A leucine near the beginning of the target chain is the landmark of this site: the starting binder both rests against it and hydrogen-bonds to its backbone. The target is a carbonic anhydrase or acetyltransferase of the isoleucine patch superfamily, from Actinomycetes, and the sequence may be one domain of it. The binder is a 74-residue minibinder. All structures and binding outcomes here come from a computer model, not from measurement.

Target: MYGAVLDAEGSRIEVGEASVICENAVLRGSAVAGDQPVLVDDHVFVGPHATLLGCEVGRCVYVATTATVLQRARLGAGSVVAVGALVHARTVLPDEYFVPPHTVALDAPVRLLAPGDPGLAEAVGRVGFAQVAFGVDTEWTDRIRRYERIAEVRVAEFGAHADDEVVNPG

Starting binder: MTRIYTVRAGGATYVIEVTRSPRGRLTVEQRRADPDDPDDSDPPRARRIPVSFPADDNRPAINFTIVVVPRRRR

This is the structural model for those sequences.
């Protein structure tokens, strides 16, 4: 019994044998910026309120409560993403790697940055997250236009829930 | 076992295929079918599909919700 929410939009979600997806976890594939499936291998634990976006999770990985794994990240087998940690887009965790609580893991090879690290903003900027996550195609110097485009994408994803219907088509 | 759902959202038709293997692997795949007439009959709201599979000797029961969020175009 998952209690999870799955959104495979334009892509796919795979969950391996004996894996547990806890309540209010969100698994979201995407095709907005190229094919970004959510691939969860065998014996994975995904804790309550964790978020997996377009990423690959190796066998026996533990994704703790409220942890987030962003698009195109790959988690080596036996890794742990601790409570509230963030594995940023395109990051590759080696097998049995540990991402500490509330820590940002990014890059390949991976490095760990605390939220207040002065290098964090530059490191995230080099990921190009708006393009990776949303396919936002804006000129490099126009931050406001970029945010307007991101907002449009996010509204399309979330703005229709007020009148959601349960559908069982045959 | 494979289940196929066809839902309309935001003027488009989406096909969702849900497969559970004999060993318990779950696959959910969603694609947009051919564009339909986007006339005023389809609300722009997300669609929710409750999905459940009963337990058997080799696999536990699973229950989850598939969400289909309408998109304007590709």
């Amino acid at each position: 019994m998952y209690g999870a929410v799955l959104d495979a939009e334009g892509s796919r979600i795979e969950v391996g044998e004996a894996s547990v997806i806890c309540e209010n976890a969100v698994l979201r594939g995407s095709a907005v910026a190229g094919d970004q499936p959510v691939l969860v291998d065998d014996h994975v634990f995904v804790g309550p309120h964790a978020t997996l976006l377009g990423c690959e999770v190796g066998r026996c990985v533990y994704v703790a409560t409220t942890a987030t794994v962003l698009q195109r990240a790959r988690l080596g087998a036996g890794s742990v993403v601790a409570v509230g940690a963030l594995v940023h887009a395109r990051t590759v965790l080696p097998d049995e790697y540990f991402v500490p609580p509330h820590t940002v893991a990014l890059d390949a090879p991976v490095r760990l940055l605390a939220p207040g690290d002065p290098g964090l903003a530059e490191a995230v900027g080099r990921v190009g997250f708006a393009q990776v996550a949303f396919g936002v195609d804006t000129e490099w110097t126009d931050r406001i236009r970029r945010y307007e485009r991101i907002a449009e994408v996010r509204v399309a994803e979330f703005g229709a829930h007020a009148d959601d219907e349960v559908v069982n088509p045959g | 076992m494979t289940r196929i759902y066809t839902v309309r959202a935001g003027g488009a038709t989406y096909v969702i295929e849900v497969t559970r293997s004999p060993r318990g692997r779950l696959t959910v795949e969603q694609r947009r079918a051919d564009p339909d007439d986007p006339d005023d009959s389809d609300p722009p709201r997300a669609r929710r599909i409750p999905v459940s599979f009963p337990a058997d000797d080799n696999r536990p029961a699973i229950n989850f919700t598939i969400v289909v969020v309408p998109r304007r175009r590709r």

That leucine is the target's Leu6. The binder's third strand pairs with target Ser11, Ile13 and Val15 through backbone hydrogen bonds, and its fifth strand pairs with target Gly3, Ala4 and Leu6. Binder Arg23, Arg25 and Arg71 add salt bridges to acidic target residues. Every change below is made to the binder, and each variant is built on and compared with the best design so far.

## Variant 1: positions 6, 26 and 64

Changing threonine 6 to tyrosine, leucine 26 to aspartate and phenylalanine 64 to methionine gives a large predicted loss. The model cannot place the binder reliably. Previously, binder Leu26 pairs with the backbone of target Val15, and binder Phe64 rests on target Leu6. A charge beside these nonpolar residues could be costly, though the three changes cannot be separated.

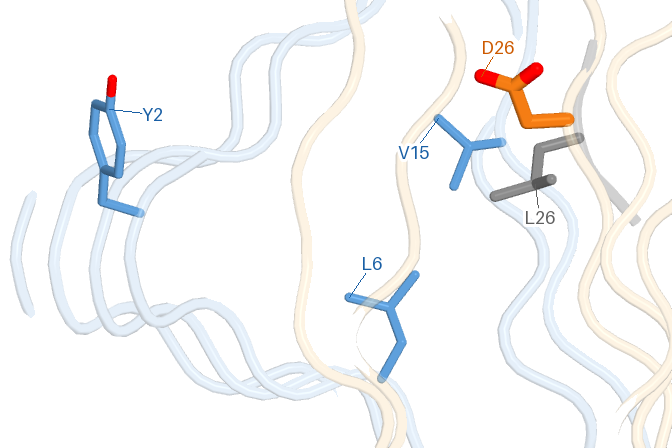
Leucine 26 to aspartate near target Tyr2, Leu6 and Val15, with the old side chain gray, the new one orange and target residues blue. Dashes in these pictures mark polar contacts in a single prediction; the text counts only contacts that most of the models share.

## Variant 2: positions 5, 26 and 30

Tyrosine 5 to alanine, leucine 26 to glutamine and glutamine 30 to glutamate are together predicted to impair binding severely. Again no dependable pose emerges. Binder position 26 turns polar, and Gln30, which pairs with target Ser11, gives way to an acid near target Asp7 and Glu9. Repulsion there may add to the damage.

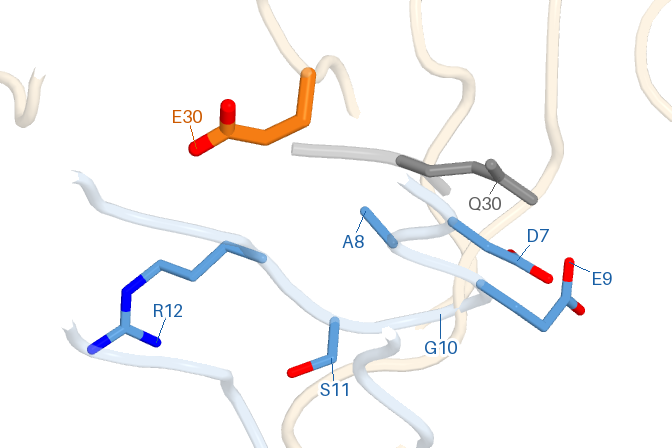
Glutamine 30 to glutamate beside target Asp7 through Arg12, with the variant laid onto the earlier design's pose.

## Variant 3: positions 23, 65 and 66

Arginine 23 to methionine, threonine 65 to glutamine and isoleucine 66 to methionine bring a predicted loss. Binder Met23 still touches target Glu17 but, being uncharged, loses the salt bridge. Binder Gln65 keeps the backbone bonds to target Ala4 and Leu6, and Met66 only grazes that leucine, as before. The missing charge pair is the most visible candidate for the cost.

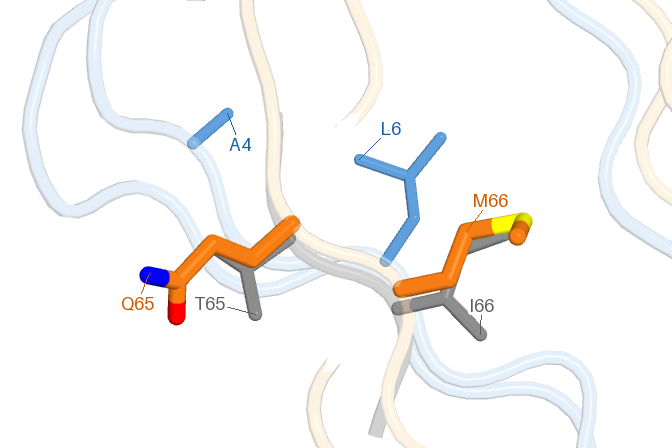
Threonine 65 to glutamine and isoleucine 66 to methionine, with target Ala4 and Leu6.

## Variant 4: positions 5, 29 and 45

With tyrosine 5 to valine, glutamate 29 to glutamine and arginine 45 to tyrosine, the predicted loss is large. The pose shifts. Binder Gln29 still lies against target Arg12, though without a complementary charge, and Tyr45 gives up the arginine's faint contact with target Asp163 and Asp164. Binder position 5 has no stable target contact either way, so any effect there may be indirect.

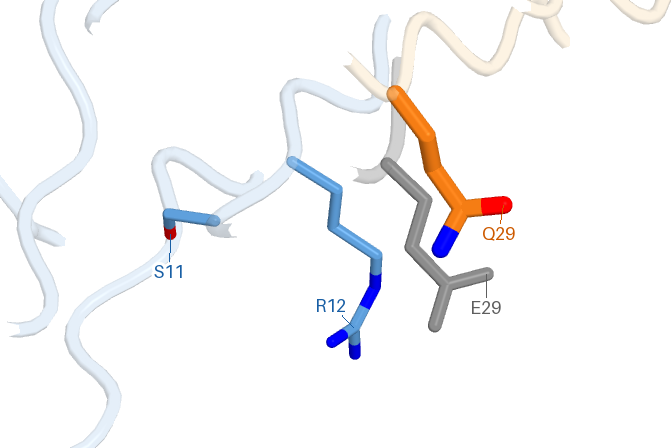
Glutamate 29 to glutamine, with target Ser11 and Arg12.

## Variant 5: positions 14, 44 and 45

Tyrosine 14 to histidine, proline 44 to lysine and arginine 45 to phenylalanine are predicted to impair binding greatly. The contacts hardly explain it. Binder His14 brushes target Glu9, Arg71 gains contact with target Phe158, and neither Lys44 nor Phe45 engages the target. Losing a loop-stiffening proline, or an arginine near the target's acidic tail, might matter.

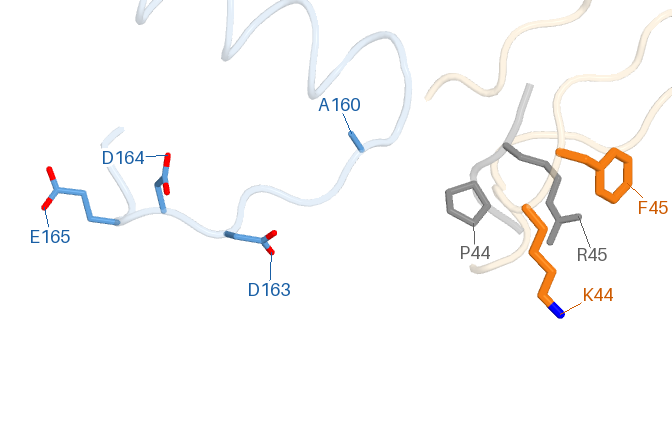
Arginine 45 to phenylalanine and proline 44 to lysine, with target Ala160, Asp163, Asp164 and Glu165.

## Variant 6: positions 23, 25 and 27

A large predicted loss follows arginine 23 to glutamine, arginine 25 to leucine and threonine 27 to asparagine. The binder has no convincing placement. Its two arginines supply salt bridges to target Glu17, Glu14 and Asp42, which neutral replacements cannot make. Asparagine also suits a strand less well than the threonine that lies against target Glu14.

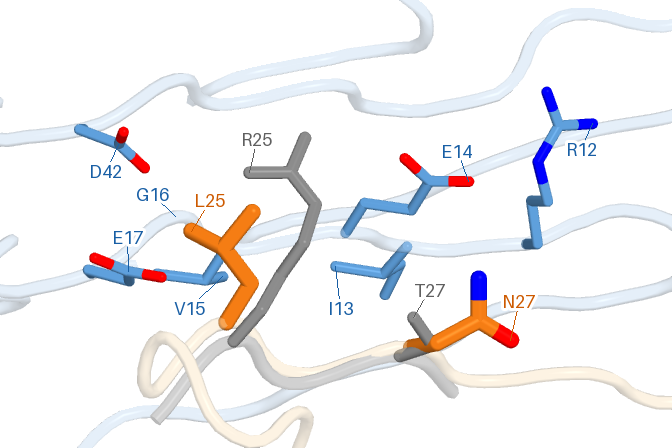
Arginine 25 to leucine and threonine 27 to asparagine near target Arg12 through Glu17 and Asp42, with the variant laid onto the earlier design's pose.

## Variant 7: positions 26, 47 and 67

Leucine 26 to tyrosine, arginine 47 to histidine and valine 67 to leucine are predicted to impair binding. Yet new contacts appear. Binder Tyr26 keeps its backbone bond to target Val15 and now presses against it, His47 adds a hydrogen bond to target Glu165, and Leu67 trades contact with target Val5 for Asp7. Extra contacts need not mean a better fit.

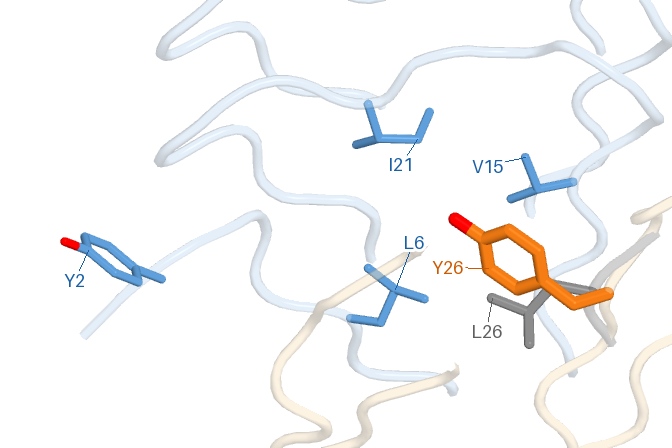
Leucine 26 to tyrosine among target Tyr2, Leu6, Val15 and Ile21.

## Variant 8: positions 26, 27 and 46

Changing leucine 26 to lysine, threonine 27 to lysine and alanine 46 to glutamine produces a large predicted loss. The model settles on no trustworthy arrangement. Lysine might seem suited to target Glu14, which binder Thr27 touches, but neighbouring strand side chains point opposite ways. Binder Lys26 would probably face the nonpolar target Leu6 and Val15.

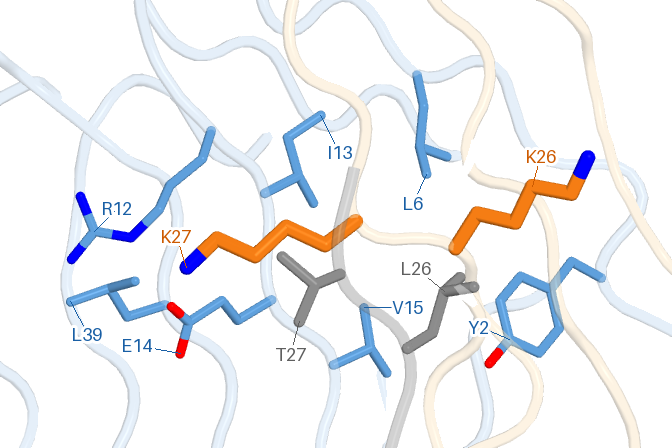
Leucine 26 to lysine and threonine 27 to lysine near target Leu6, Glu14 and Val15, with the variant laid onto the earlier design's pose.

## Variant 9: positions 5, 26 and 74

Tyrosine 5 to arginine, leucine 26 to phenylalanine and arginine 74 to tyrosine are predicted to impair binding sharply. Binder Phe26 meets target Leu6 and Val15, but further along the strand Glu29 leaves target Arg12 and Gln30 loses its backbone bond to target Ser11. The ring may disturb the pairing. Alternatively, replacing binder Tyr5, also done in two earlier large predicted losses, may unsettle the fold.

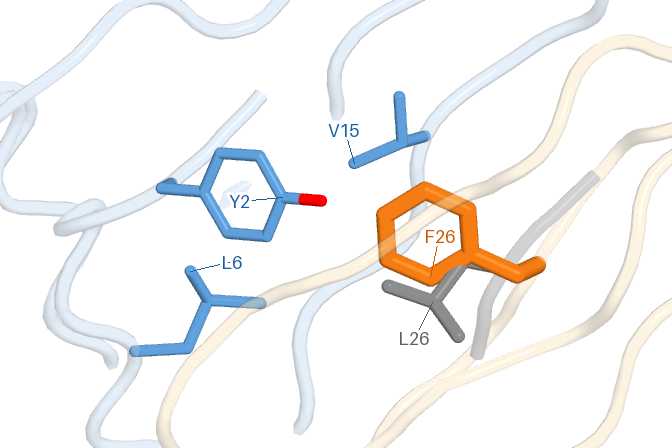
Leucine 26 to phenylalanine, with target Tyr2, Leu6 and Val15.

## Variant 10: positions 42, 69 and 71

Aspartate 42 to glutamate, valine 69 to threonine and arginine 71 to tyrosine are predicted to improve binding. Binder Val69 only skims target Asp7 and Glu9, whereas the similarly shaped threonine has a hydroxyl, hydrogen-bonds to Asp7 and touches target Phe158. Binder Tyr71 gives up salt bridges to target Glu9 and Glu157 and lies against Glu9 and Gly10. Binder Gln30 gains a hydrogen bond to the backbone of target Glu9, while binder Glu42 makes no lasting contact.

A closer fit around this target loop plausibly outweighs the lost salt bridges, though no change is tested alone. All three are carried forward in the new best design so far.

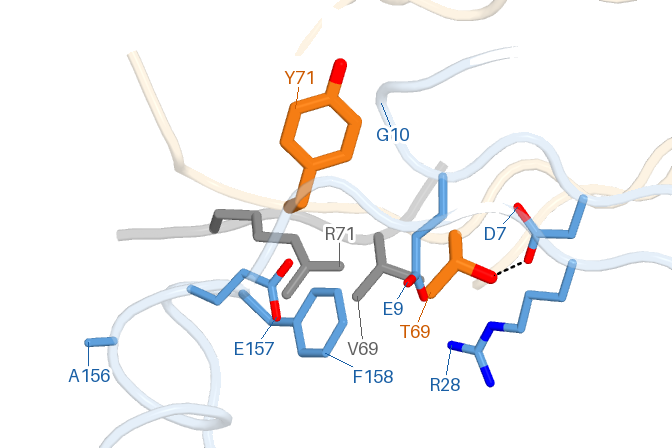
Arginine 71 to tyrosine and valine 69 to threonine, with target residues including Asp7, Glu9, Gly10, Glu157 and Phe158.

## Variant 11: positions 26, 41 and 67

Leucine 26 to isoleucine, serine 41 to tyrosine and valine 67 to leucine give a predicted loss. Binder Ile26 keeps the leucine's current partners, target Met1 and Val15, and Leu67 keeps target Val5, Leu6 and Asp7. Binder Tyr41 finds no partner. The pose moves nonetheless, hinting that side-chain shape matters even where the contacts look alike.

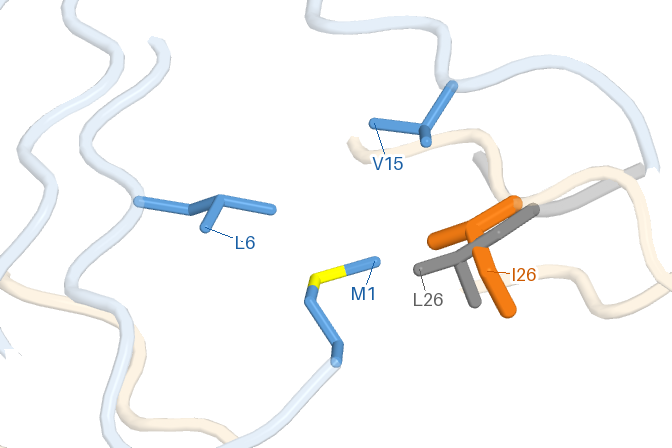
Leucine 26 to isoleucine, with target Met1, Leu6 and Val15.

## Variant 12: positions 26, 44 and 64

The predicted loss is large for leucine 26 to tryptophan, proline 44 to leucine and phenylalanine 64 to tyrosine. Binder Trp26 and Tyr64 both touch target Leu6 but let go of target Met1. Binder Ile62 loses Met1 too, and Asn63 loses its backbone bonds to target Met1 and Gly3. The bigger side chains may crowd out the target's N-terminus, a cost that binder Leu44's new contact with target Ala156 evidently does not repay.

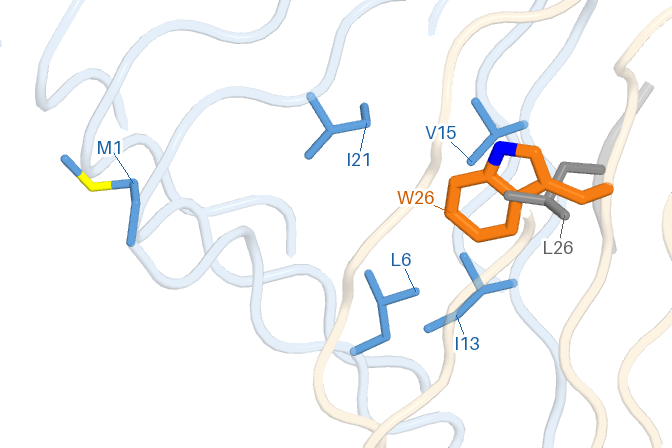
Leucine 26 to tryptophan among target Met1, Leu6, Ile13, Val15 and Ile21.

## Variant 13: positions 40, 41 and 66

Aspartate 40 to serine, serine 41 to aspartate and isoleucine 66 to leucine yield a predicted gain. The contacts do not explain it: binder positions 40 and 41 have no persistent target partner before or after, and position 66 still only grazes target Leu6. An effect on the binder's own structure is possible. This becomes the best design so far, and all three changes stay.

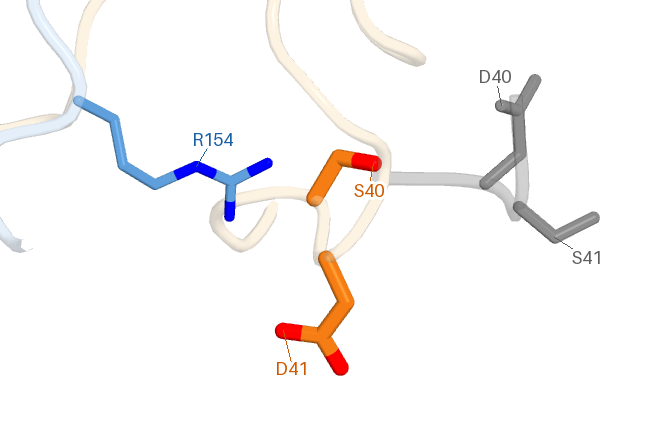
Serine 41 to aspartate and aspartate 40 to serine, with target Arg154 and the old binder laid onto the new pose.

## Variant 14: positions 42, 48 and 64

Glutamate 42 to lysine, arginine 48 to lysine and phenylalanine 64 to serine are predicted to impair binding. Binder Phe64 covers target Met1, Ala4 and Leu6, while the small serine reaches only Ala4, hydrogen-bonding to its backbone. Binder Lys42 now touches target His161, and Lys48 loses a glancing contact with target Val5. The lost nonpolar packing probably outweighs the additions.

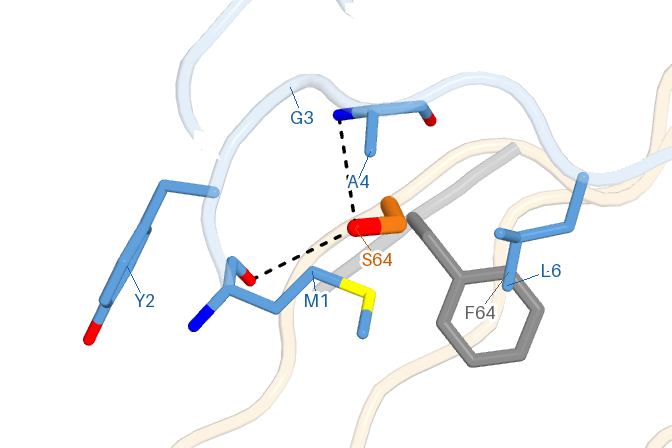
Phenylalanine 64 to serine, with target Met1, Tyr2, Gly3, Ala4 and Leu6.

## Variant 15: positions 23, 25 and 26

Arginine 23 to glutamine, arginine 25 to alanine and leucine 26 to glutamate result in a large predicted loss. No reliable pose is found. The changes remove the charges that pair with target Glu17 and Glu14, and put an acid where leucine rests on target Met1. Both kinds of change accompany the loss of a pose in earlier variants.

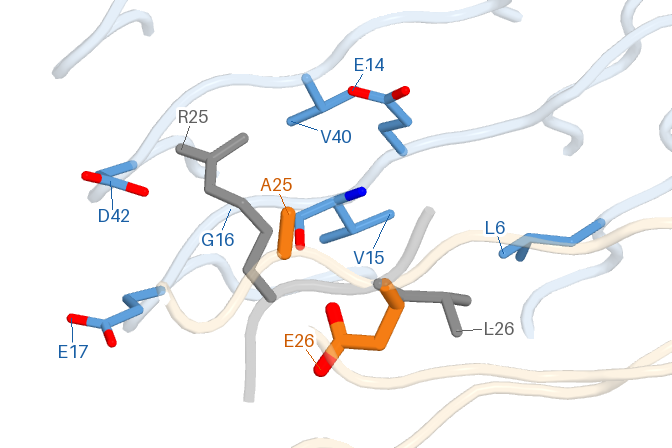
Leucine 26 to glutamate and arginine 25 to alanine, with target residues including Leu6, Glu14, Val15, Glu17 and Asp42.

## What this target wants

The best design overall is variant 13, which includes the changes from variant 10. It shows a large predicted gain over the start, and its interface is modelled with confidence.

Final binder: MTRIYTVRAGGATYVIEVTRSPRGRLTVEQRRADPDDPDSDEPPRARRIPVSFPADDNRPAINFTLVVTPYRRR

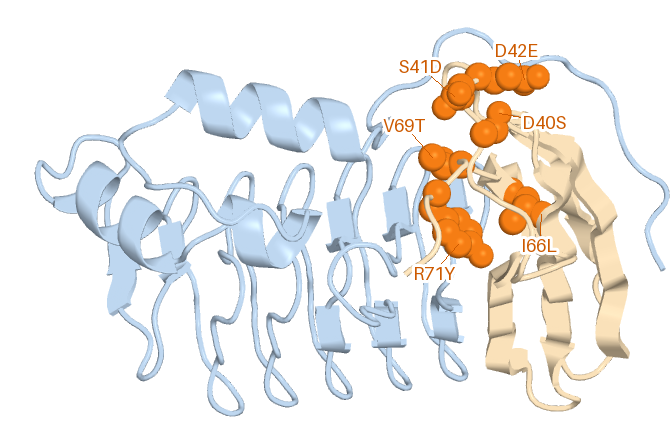
The whole final complex, with the target pale blue, the binder pale orange and side chains that differ from the start as orange spheres.

Because the changes come in groups, preferences at single positions are inferences. The predictions favor two paired strands: binder positions 26, 28 and 30 bond to the backbone of target Val15, Ile13 and Ser11, and binder positions 63, 65 and 67 to the target stretch from Met1 to Leu6.

Around target Met1 and Leu6, they favor nonpolar side chains of the appropriate size, with leucine at binder position 26, phenylalanine at 64 and valine at 67. Beside target Glu17 and Glu14, they favor arginines at binder positions 23 and 25. At the target loop from Asp7 to Gly10, the favored combination is a small hydrogen-bonding threonine at binder position 69, an aromatic tyrosine at 71 and the original glutamine at 30.

Above all, the predictions argue against a charged or polar replacement for binder Leu26, or removing both arginines, since every such variant lacks a dependable pose. Aromatic rings or isoleucine at binder position 26 also accompany predicted losses, as does replacing Phe64, Arg45 or Tyr5, the last of which rests on target Pro169 in the final model.